# A nanobody against an Hpt domain

The starting design was a nanobody set against a mostly helical surface of an Hpt domain-containing protein from Oxalobacteraceae.

Target sequence: MNTMIYTHCKPALLLDTVGGDREVFLELAEIFVRESTECLAHLTSAAQAGNIVQMGYQSHSLKGTVGPLGANTLTAMLFAIEEECSRKECVCDKQRLARILTELQQVNREMQHYIAHL

Starting nanobody: QVQLQESGGGLVQAGSSLRLACAATGSIFRLDAMGWYRQAPGKQRGMVAIITSSGLIKYADSVKGRFTISRDNAKNTVYLQMNSLKPEDTATYYCHAFVRVRPSGPRYFDNYWGQGTQVTVSS

The two are predicted to dock like this:
Amino acid sequence: MNTMIYTHCKPALLLDTVGGDREVFLELAEIFVRESTECLAHLTSAAQAGNIVQMGYQSHSLKGTVGPLGANTLTAMLFAIEEECSRKECVCDKQRLARILTELQQVNREMQHYIAHL
Amino acid sequence: QVQLQESGGGLVQAGSSLRLACAATGSIFRLDAMGWYRQAPGKQRGMVAIITSSGLIKYADSVKGRFTISRDNAKNTVYLQMNSLKPEDTATYYCHAFVRVRPSGPRYFDNYWGQGTQVTVSS
Repeated sequence: MNTMIYTHCKPALLLDTVGGDREVFLELAEIFVRESTECLAHLTSAAQAGNIVQMGYQSHSLKGTVGPLGANTLTAMLFAIEEECSRKECVCDKQRLARILTELQQVNREMQHYIAHL
Repeated sequence: QVQLQESGGGLVQAGSSLRLACAATGSIFRLDAMGWYRQAPGKQRGMVAIITSSGLIKYADSVKGRFTISRDNAKNTVYLQMNSLKPEDTATYYCHAFVRVRPSGPRYFDNYWGQGTQVTVSS
């Protein structure tokens, strides 16, 4: 019996959203993984350039992308950046970016595990 | 930046037909999926039909053979043709879309819900 515990995301939420259909789930999951990886790269570039407007946009976009997967820890990290950017008080150093990257990697790992055991 | 507008709901007798439409407007790069969901009082919202950009079409078991989803890409509009309506089809019908958005800046991915349209089927 496989009793995998998903702690970084809730893939069943997306599956429920698409009515339990595995083919639609897989198509959307692929898009989520690709778009989330691109958004993080853009967020990283914006942070390195000190571009607060782009940091806000990319944080909002990544939050929206991973939200349907139930990635609550990651969305909270991104919400904090988005709020700081709206107040022009955002400082997103290398350590903060590394924590976001690590969390996204865990989300993607759990998604891949869910897909493999679907 | 993206808005979904449903139309076509109403009150009809059992056995009748209705056609719902949902138009998506805004800074749309790609509609990756659009679908119809419904919620009856006291129940959770459930999927009725979904269509993806790759052309996958799926239906809830309760509507197969009676409902047909279709899409007009030129108008960014999805339709739900509902035939042989039953009282148990009574619900608020919501349009939902997974969208890649391209404003004047970077592209991003998001999802949107419409405000809903009421369908009431009397015996």

With each chain numbered sequentially, rather than by an antibody scheme, CDR2 faced the target's Val24 and the acidic Asp21, Glu23 and Glu27. CDR3 covered a hydrophobic patch around Leu28 and Phe32 and reached Glu35 and Ser61, while the framework met Thr17 and Gly19.

Every structure and outcome here was computed, with no experiment to back it. All mutations were in the nanobody, and each mutant was made from and compared with the current lead, initially this design.

## Leucine in place of Ala33, tryptophan in place of Thr52

Ala33 in CDR1 grazed the target's Leu28, while Thr52 in CDR2 lay against Val24 and hydrogen-bonded to Glu27. This mutant's predicted affinity sank far below the current lead's. No reliable pose emerged, perhaps because the larger side chains lacked room.

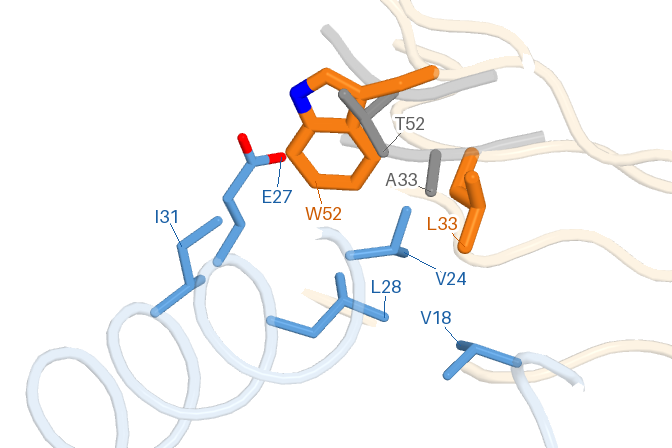
Leu33 and Trp52 near target Val24, Glu27 and Leu28, with old side chains gray, new ones orange and target residues blue. Only one of the repeated predictions is pictured each time, with dashes for its possible hydrogen bonds; the description keeps to bonds found in a majority of the models.

## Phenylalanine in place of Asp32, lysine in place of Leu56, asparagine in place of Arg100

Asp32 in CDR1 touched the target's Ile31, Leu56 in CDR2 covered Glu23 and Val24, and Arg100 in CDR3 formed a salt bridge with Glu35. Introducing these mutations lowered predicted binding. The pose shifted: the phenylalanine met Glu27 and Leu28, the lysine met Asp21, and the asparagine found no steady partner. Losing the salt bridge and some CDR2 hydrogen bonds to Glu27 probably outweighed the new packing.

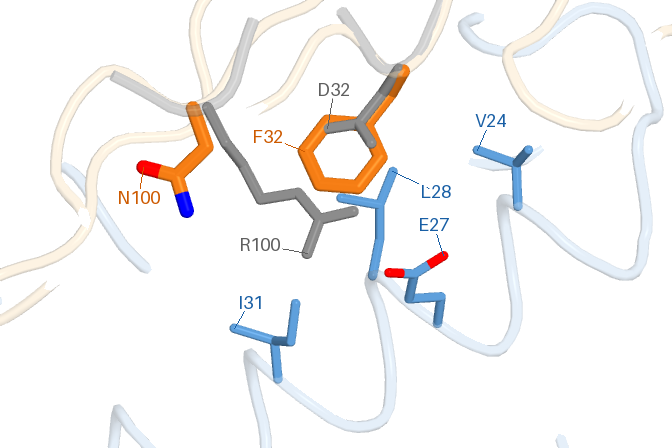
Nanobody Phe32 and Asn100 with target Glu27, Leu28 and Ile31, the old binder overlaid on the new pose.

## Serine in place of Asp32, leucine in place of Ile50 and Ser53

Asp32 rested on the target's Ile31; in CDR2, Ile50 rested on Val24 and Ser53 skimmed Glu27. The modelled complex formed less readily. Leu50 added Val18 to its contacts, but Ser32 and Leu53 hardly reached the target. Looser packing on Ile31 may have mattered, though the contacts offered no clear explanation.

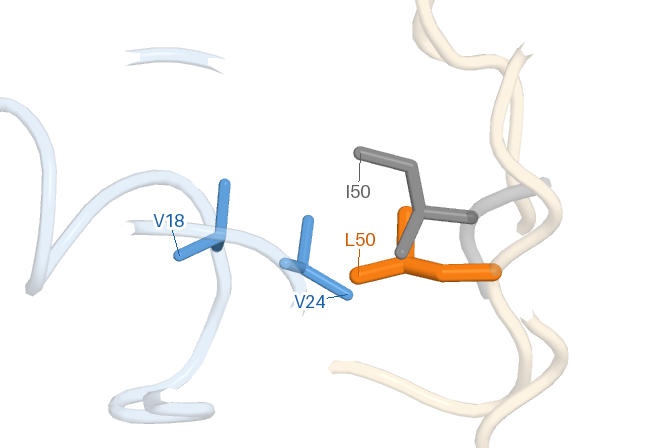
Leucine in place of Ile50, beside target Val18 and Val24.

## Aspartate in place of Ser54, valine in place of Tyr108

Ser54 in CDR2 hydrogen-bonded to the target's Glu27 through backbone and side chain, and Tyr108 in CDR3 leaned on Ser61. Predicted affinity fell far below the current lead's. Asp54 lost those bonds and set negative charge beside Glu27, a likely repulsion, while Val108 lost steady contact.

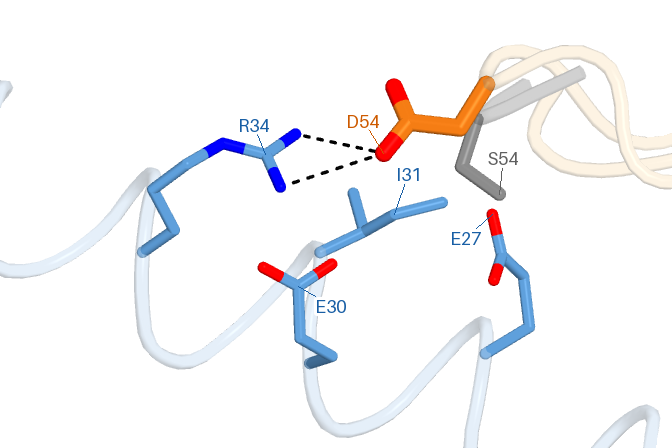
Asp54 near target Glu27, Ile31 and Arg34, the old binder overlaid on the new pose.

## Aspartate in place of Ser53, asparagine in place of Ser54, histidine in place of Asn111

Ser54 bonded to the target's Glu27, which Ser53 only brushed, and Asn111 in CDR3 grazed Pro68. These mutations left predicted binding about the same, so the current lead stayed. Asn54, a neutral hydrogen-bond donor like serine, kept the Glu27 bonds, and Asp53 remained peripheral. His111 settled on Pro68, perhaps helping offset the loss of Arg100's salt bridge.

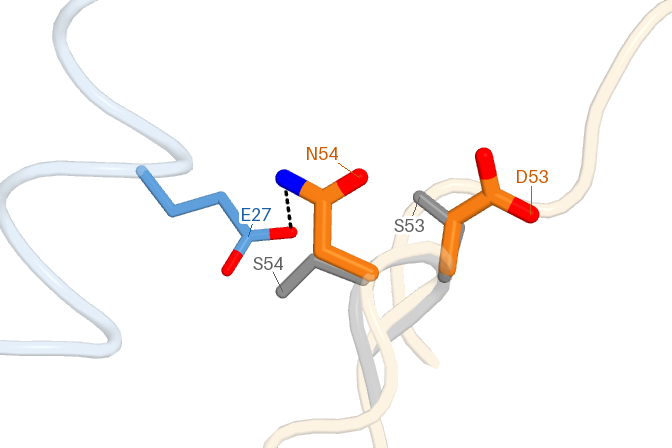
Asn54 and Asp53 beside target Glu27.

## Glycine in place of Phe98, phenylalanine in place of Pro106

In CDR3, Phe98 nestled among the target's Leu14, Thr17, Leu28 and Phe32, and Pro106 lay on Tyr57 and Gln58. The modelled complex formed far less readily, with no dependable pose. Removing the ring at 98 probably left the hydrophobic patch unfilled, although the second mutation could have contributed.

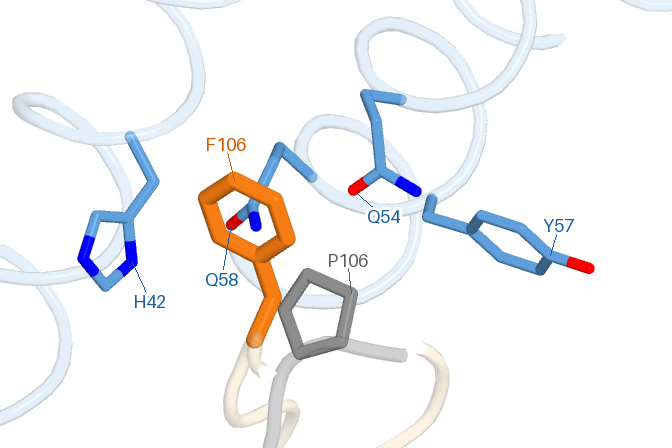
Phenylalanine in place of Pro106, near target His42, Tyr57 and Gln58.

## Leucine in place of Tyr108 and Asp110

Tyr108 touched the target's Ser61, and nearby Asp110 barely reached Gly64. This mutant's predicted affinity stayed roughly level, and it was not carried forward. Leu108 kept the Ser61 contact and Leu110 settled against Gly64, suggesting that a long aliphatic side chain could stand in for the tyrosine.

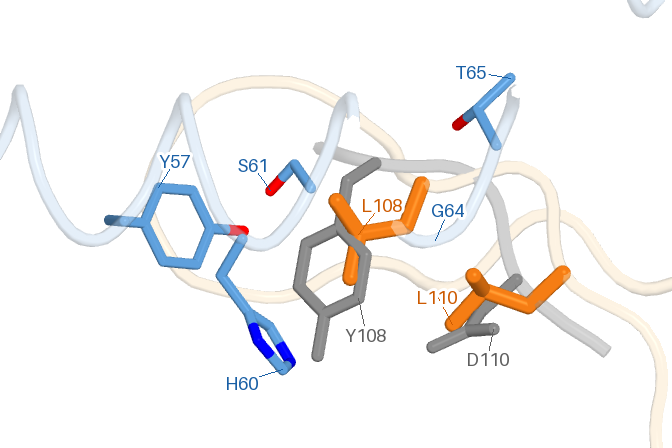
Leu108 and Leu110 near target His60, Ser61 and Gly64.

## Isoleucine in place of Asp32, lysine in place of Phe98, asparagine in place of Phe109

Asp32 touched the target's Ile31 and Phe98 filled the hydrophobic patch. Phe109 in CDR3 covered Ile31, Phe32 and Thr65, its backbone bonding to Thr65. Introducing these mutations sharply lowered predicted binding, and no pose was convincing. Lys98 was the natural suspect, since burying a charge among nonpolar residues is costly.

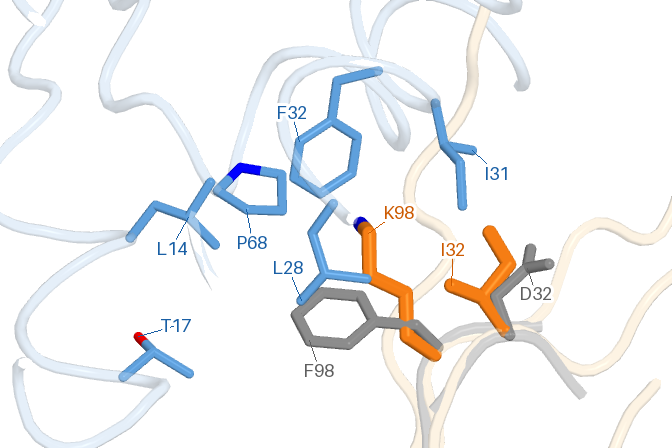
Lys98 and Ile32 near target Leu28, Ile31 and Phe32, the mutant overlaid on the earlier pose.

## Asparagine in place of Asp32, leucine in place of Phe98, serine in place of Pro106

These positions had contacted the target's Ile31, the hydrophobic patch, and Tyr57 with Gln58, respectively. The modelled complex formed much less readily. Leu98 kept Leu28 and Phe32 but lost Leu14 and Thr17, Ser106 kept only Tyr57, and Asn32 made glancing contact. Hydrophobicity at 98 seemed insufficient without the ring's reach.

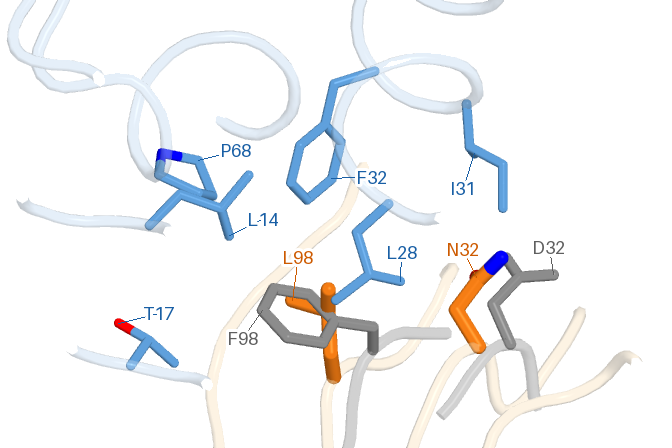
Leu98 and Asn32 near target Leu14, Thr17, Leu28 and Phe32.

## Asparagine in place of Asp32 and Phe109

Both original residues touched the target's Ile31, and Phe109 also met Phe32 and Thr65. Predicted affinity rose, and this mutant became the current lead. Asn32 stayed on Ile31, while Asn109 kept Phe32 and Thr65 and hydrogen-bonded to Glu35. The nanobody's Arg30 replaced Arg107 in a salt bridge to Glu35, and Phe98 reached Pro68. The new polar bond and the removal of negative charge plausibly suited this acidic surface, but neither mutation was tested alone.

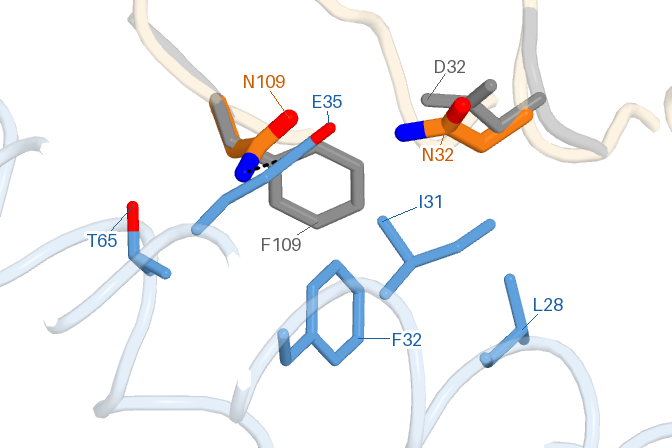
Asn109 and Asn32 near target Ile31, Phe32, Glu35 and Thr65.

## Glutamate in place of Arg30, methionine in place of Asn109

Arg30 in CDR1 and Asn109 both engaged the target's Glu35. Introducing this pair lowered predicted binding. Glu30 had no steady partner, and Met109 recovered the original phenylalanine's contacts without the Glu35 bond. Nonpolar packing apparently could not make up for the lost polar interactions.

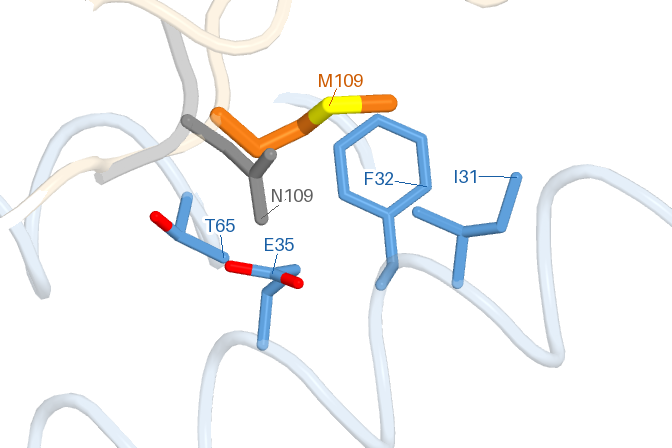
Methionine in place of Asn109, near target Ile31, Phe32, Glu35 and Thr65.

## Tyrosine in place of Arg30, valine in place of Tyr108

Arg30 paired with the target's Glu35, and Tyr108 now spanned Tyr57 and Ser61. The modelled complex formed less readily. Tyr30 made no lasting contact and Val108 kept only Ser61, so both lost charge and shorter reach may have counted.

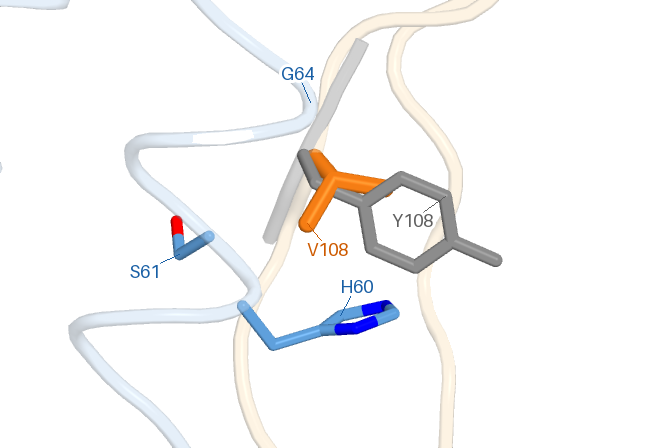
Val108 near target His60, Ser61 and Gly64, the old binder overlaid on the new pose.

## Serine in place of Thr52, valine in place of Asn109

Thr52 touched the target's Val24 and bonded to Glu27, while Asn109 bonded to Glu35. Predicted affinity dropped far below the current lead's, leaving no trustworthy pose. Serine lacks threonine's methyl group and valine's side chain cannot hydrogen-bond; either could have mattered.

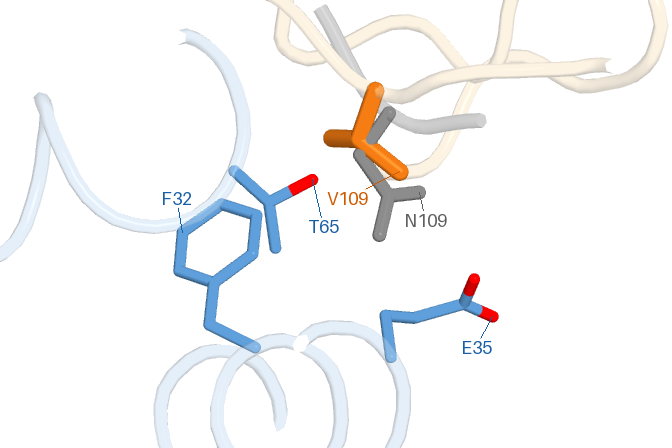
Valine in place of Asn109, near target Phe32, Glu35 and Thr65.

## Proline in place of Leu56, asparagine in place of Lys58, lysine in place of Phe98

Leu56 covered the target's Glu23 and Val24, Lys58 in CDR2 formed salt bridges with Asp21 and Glu23, and Phe98 occupied the hydrophobic patch. These mutations greatly lowered predicted binding, and no credible pose remained. Lost salt bridges, a buried charge and a proline-constrained backbone were all plausible causes.

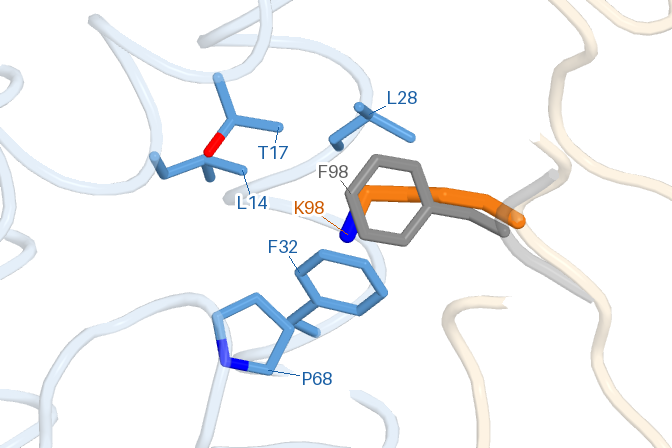
Lys98 near target Leu28, Phe32 and Pro68, the mutant overlaid on the earlier pose.

## Methionine in place of Leu56, tyrosine in place of Pro106

Leu56 lay on the target's Glu23 and Val24, and Pro106 by now touched His42. The modelled complex formed more readily, making this mutant the current lead. Met56 extended to Glu27, and Tyr106 lay against Tyr57 and His60. A flexible chain and a broad ring probably covered more surface, though their contributions could not be separated.

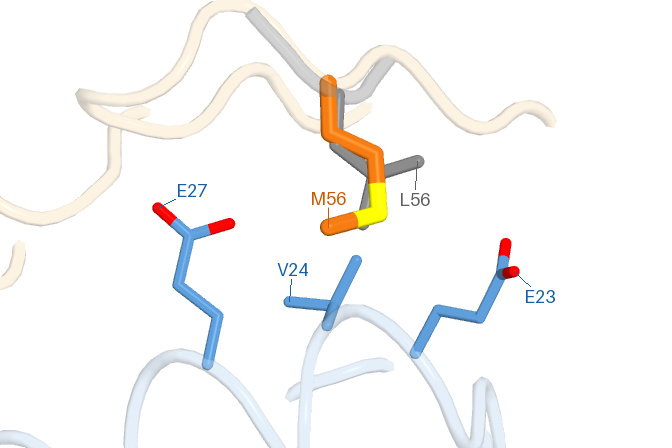
Methionine in place of Leu56, beside target Glu23, Val24 and Glu27.

## Lysine in place of Ser53, tyrosine in place of Pro103, asparagine in place of Arg107

Ser53 now hydrogen-bonded to the target's Glu27. In CDR3, Pro103 had no steady contact and Arg107's backbone bonded to Ser61. Predicted affinity rose above the current lead's, and these mutations were kept. Lys53 only skimmed Glu27, Tyr103 still lacked a partner, Asn107 preserved the backbone bond, and Tyr106 gained Ser61. These small contact changes did not clearly explain the gain.

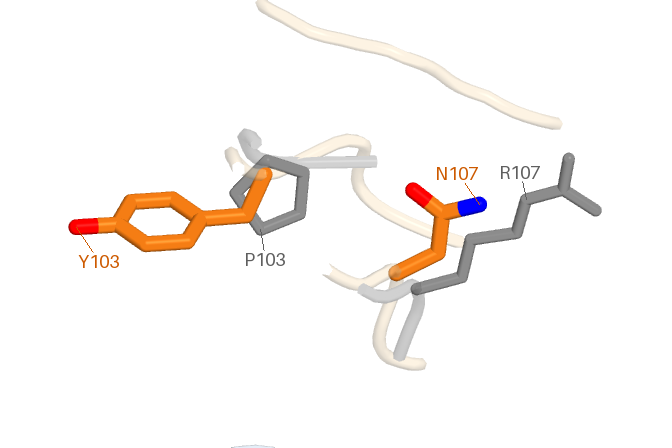
Asn107 and Tyr103, with no target residue close enough to be drawn.

## What the target wants

That last mutant was the best overall, predicted to bind far better than the start, with a confidently modelled interface. It carried Asn32, Lys53, Met56, Tyr103, Tyr106, Asn107 and Asn109.

Final nanobody: QVQLQESGGGLVQAGSSLRLACAATGSIFRLNAMGWYRQAPGKQRGMVAIITKSGMIKYADSVKGRFTISRDNAKNTVYLQMNSLKPEDTATYYCHAFVRVRYSGYNYNDNYWGQGTQVTVSS

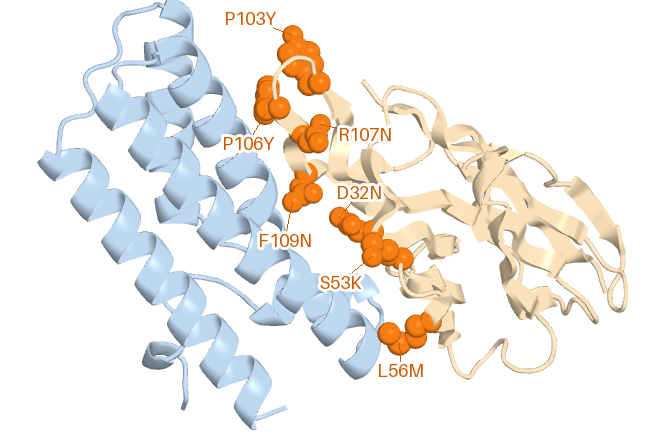
The final complex, target pale blue and nanobody pale orange, with side chains that differ from the start as orange spheres.

The predictions favored phenylalanine at nanobody position 98, filling the target's hydrophobic patch, with polar partners for the acidic residues nearby: Thr52 and a neutral donor at 54 for Glu27, Lys58 for Asp21 and Glu23, and Arg30, Arg100 and Asn109 for Glu35. They also favored Met56 over Val24 and tyrosines at 106 and 108 around His60 and Ser61. Framework Tyr37 and Met47, never varied, supplied packing around Thr17 and Gly19.

They disfavored mutants that shrank or charged position 98, placed an acid at 54, replaced Thr52, shortened 108 to valine or surrendered Arg30's salt bridge. Because mutations always came in groups, each preference remained an inference.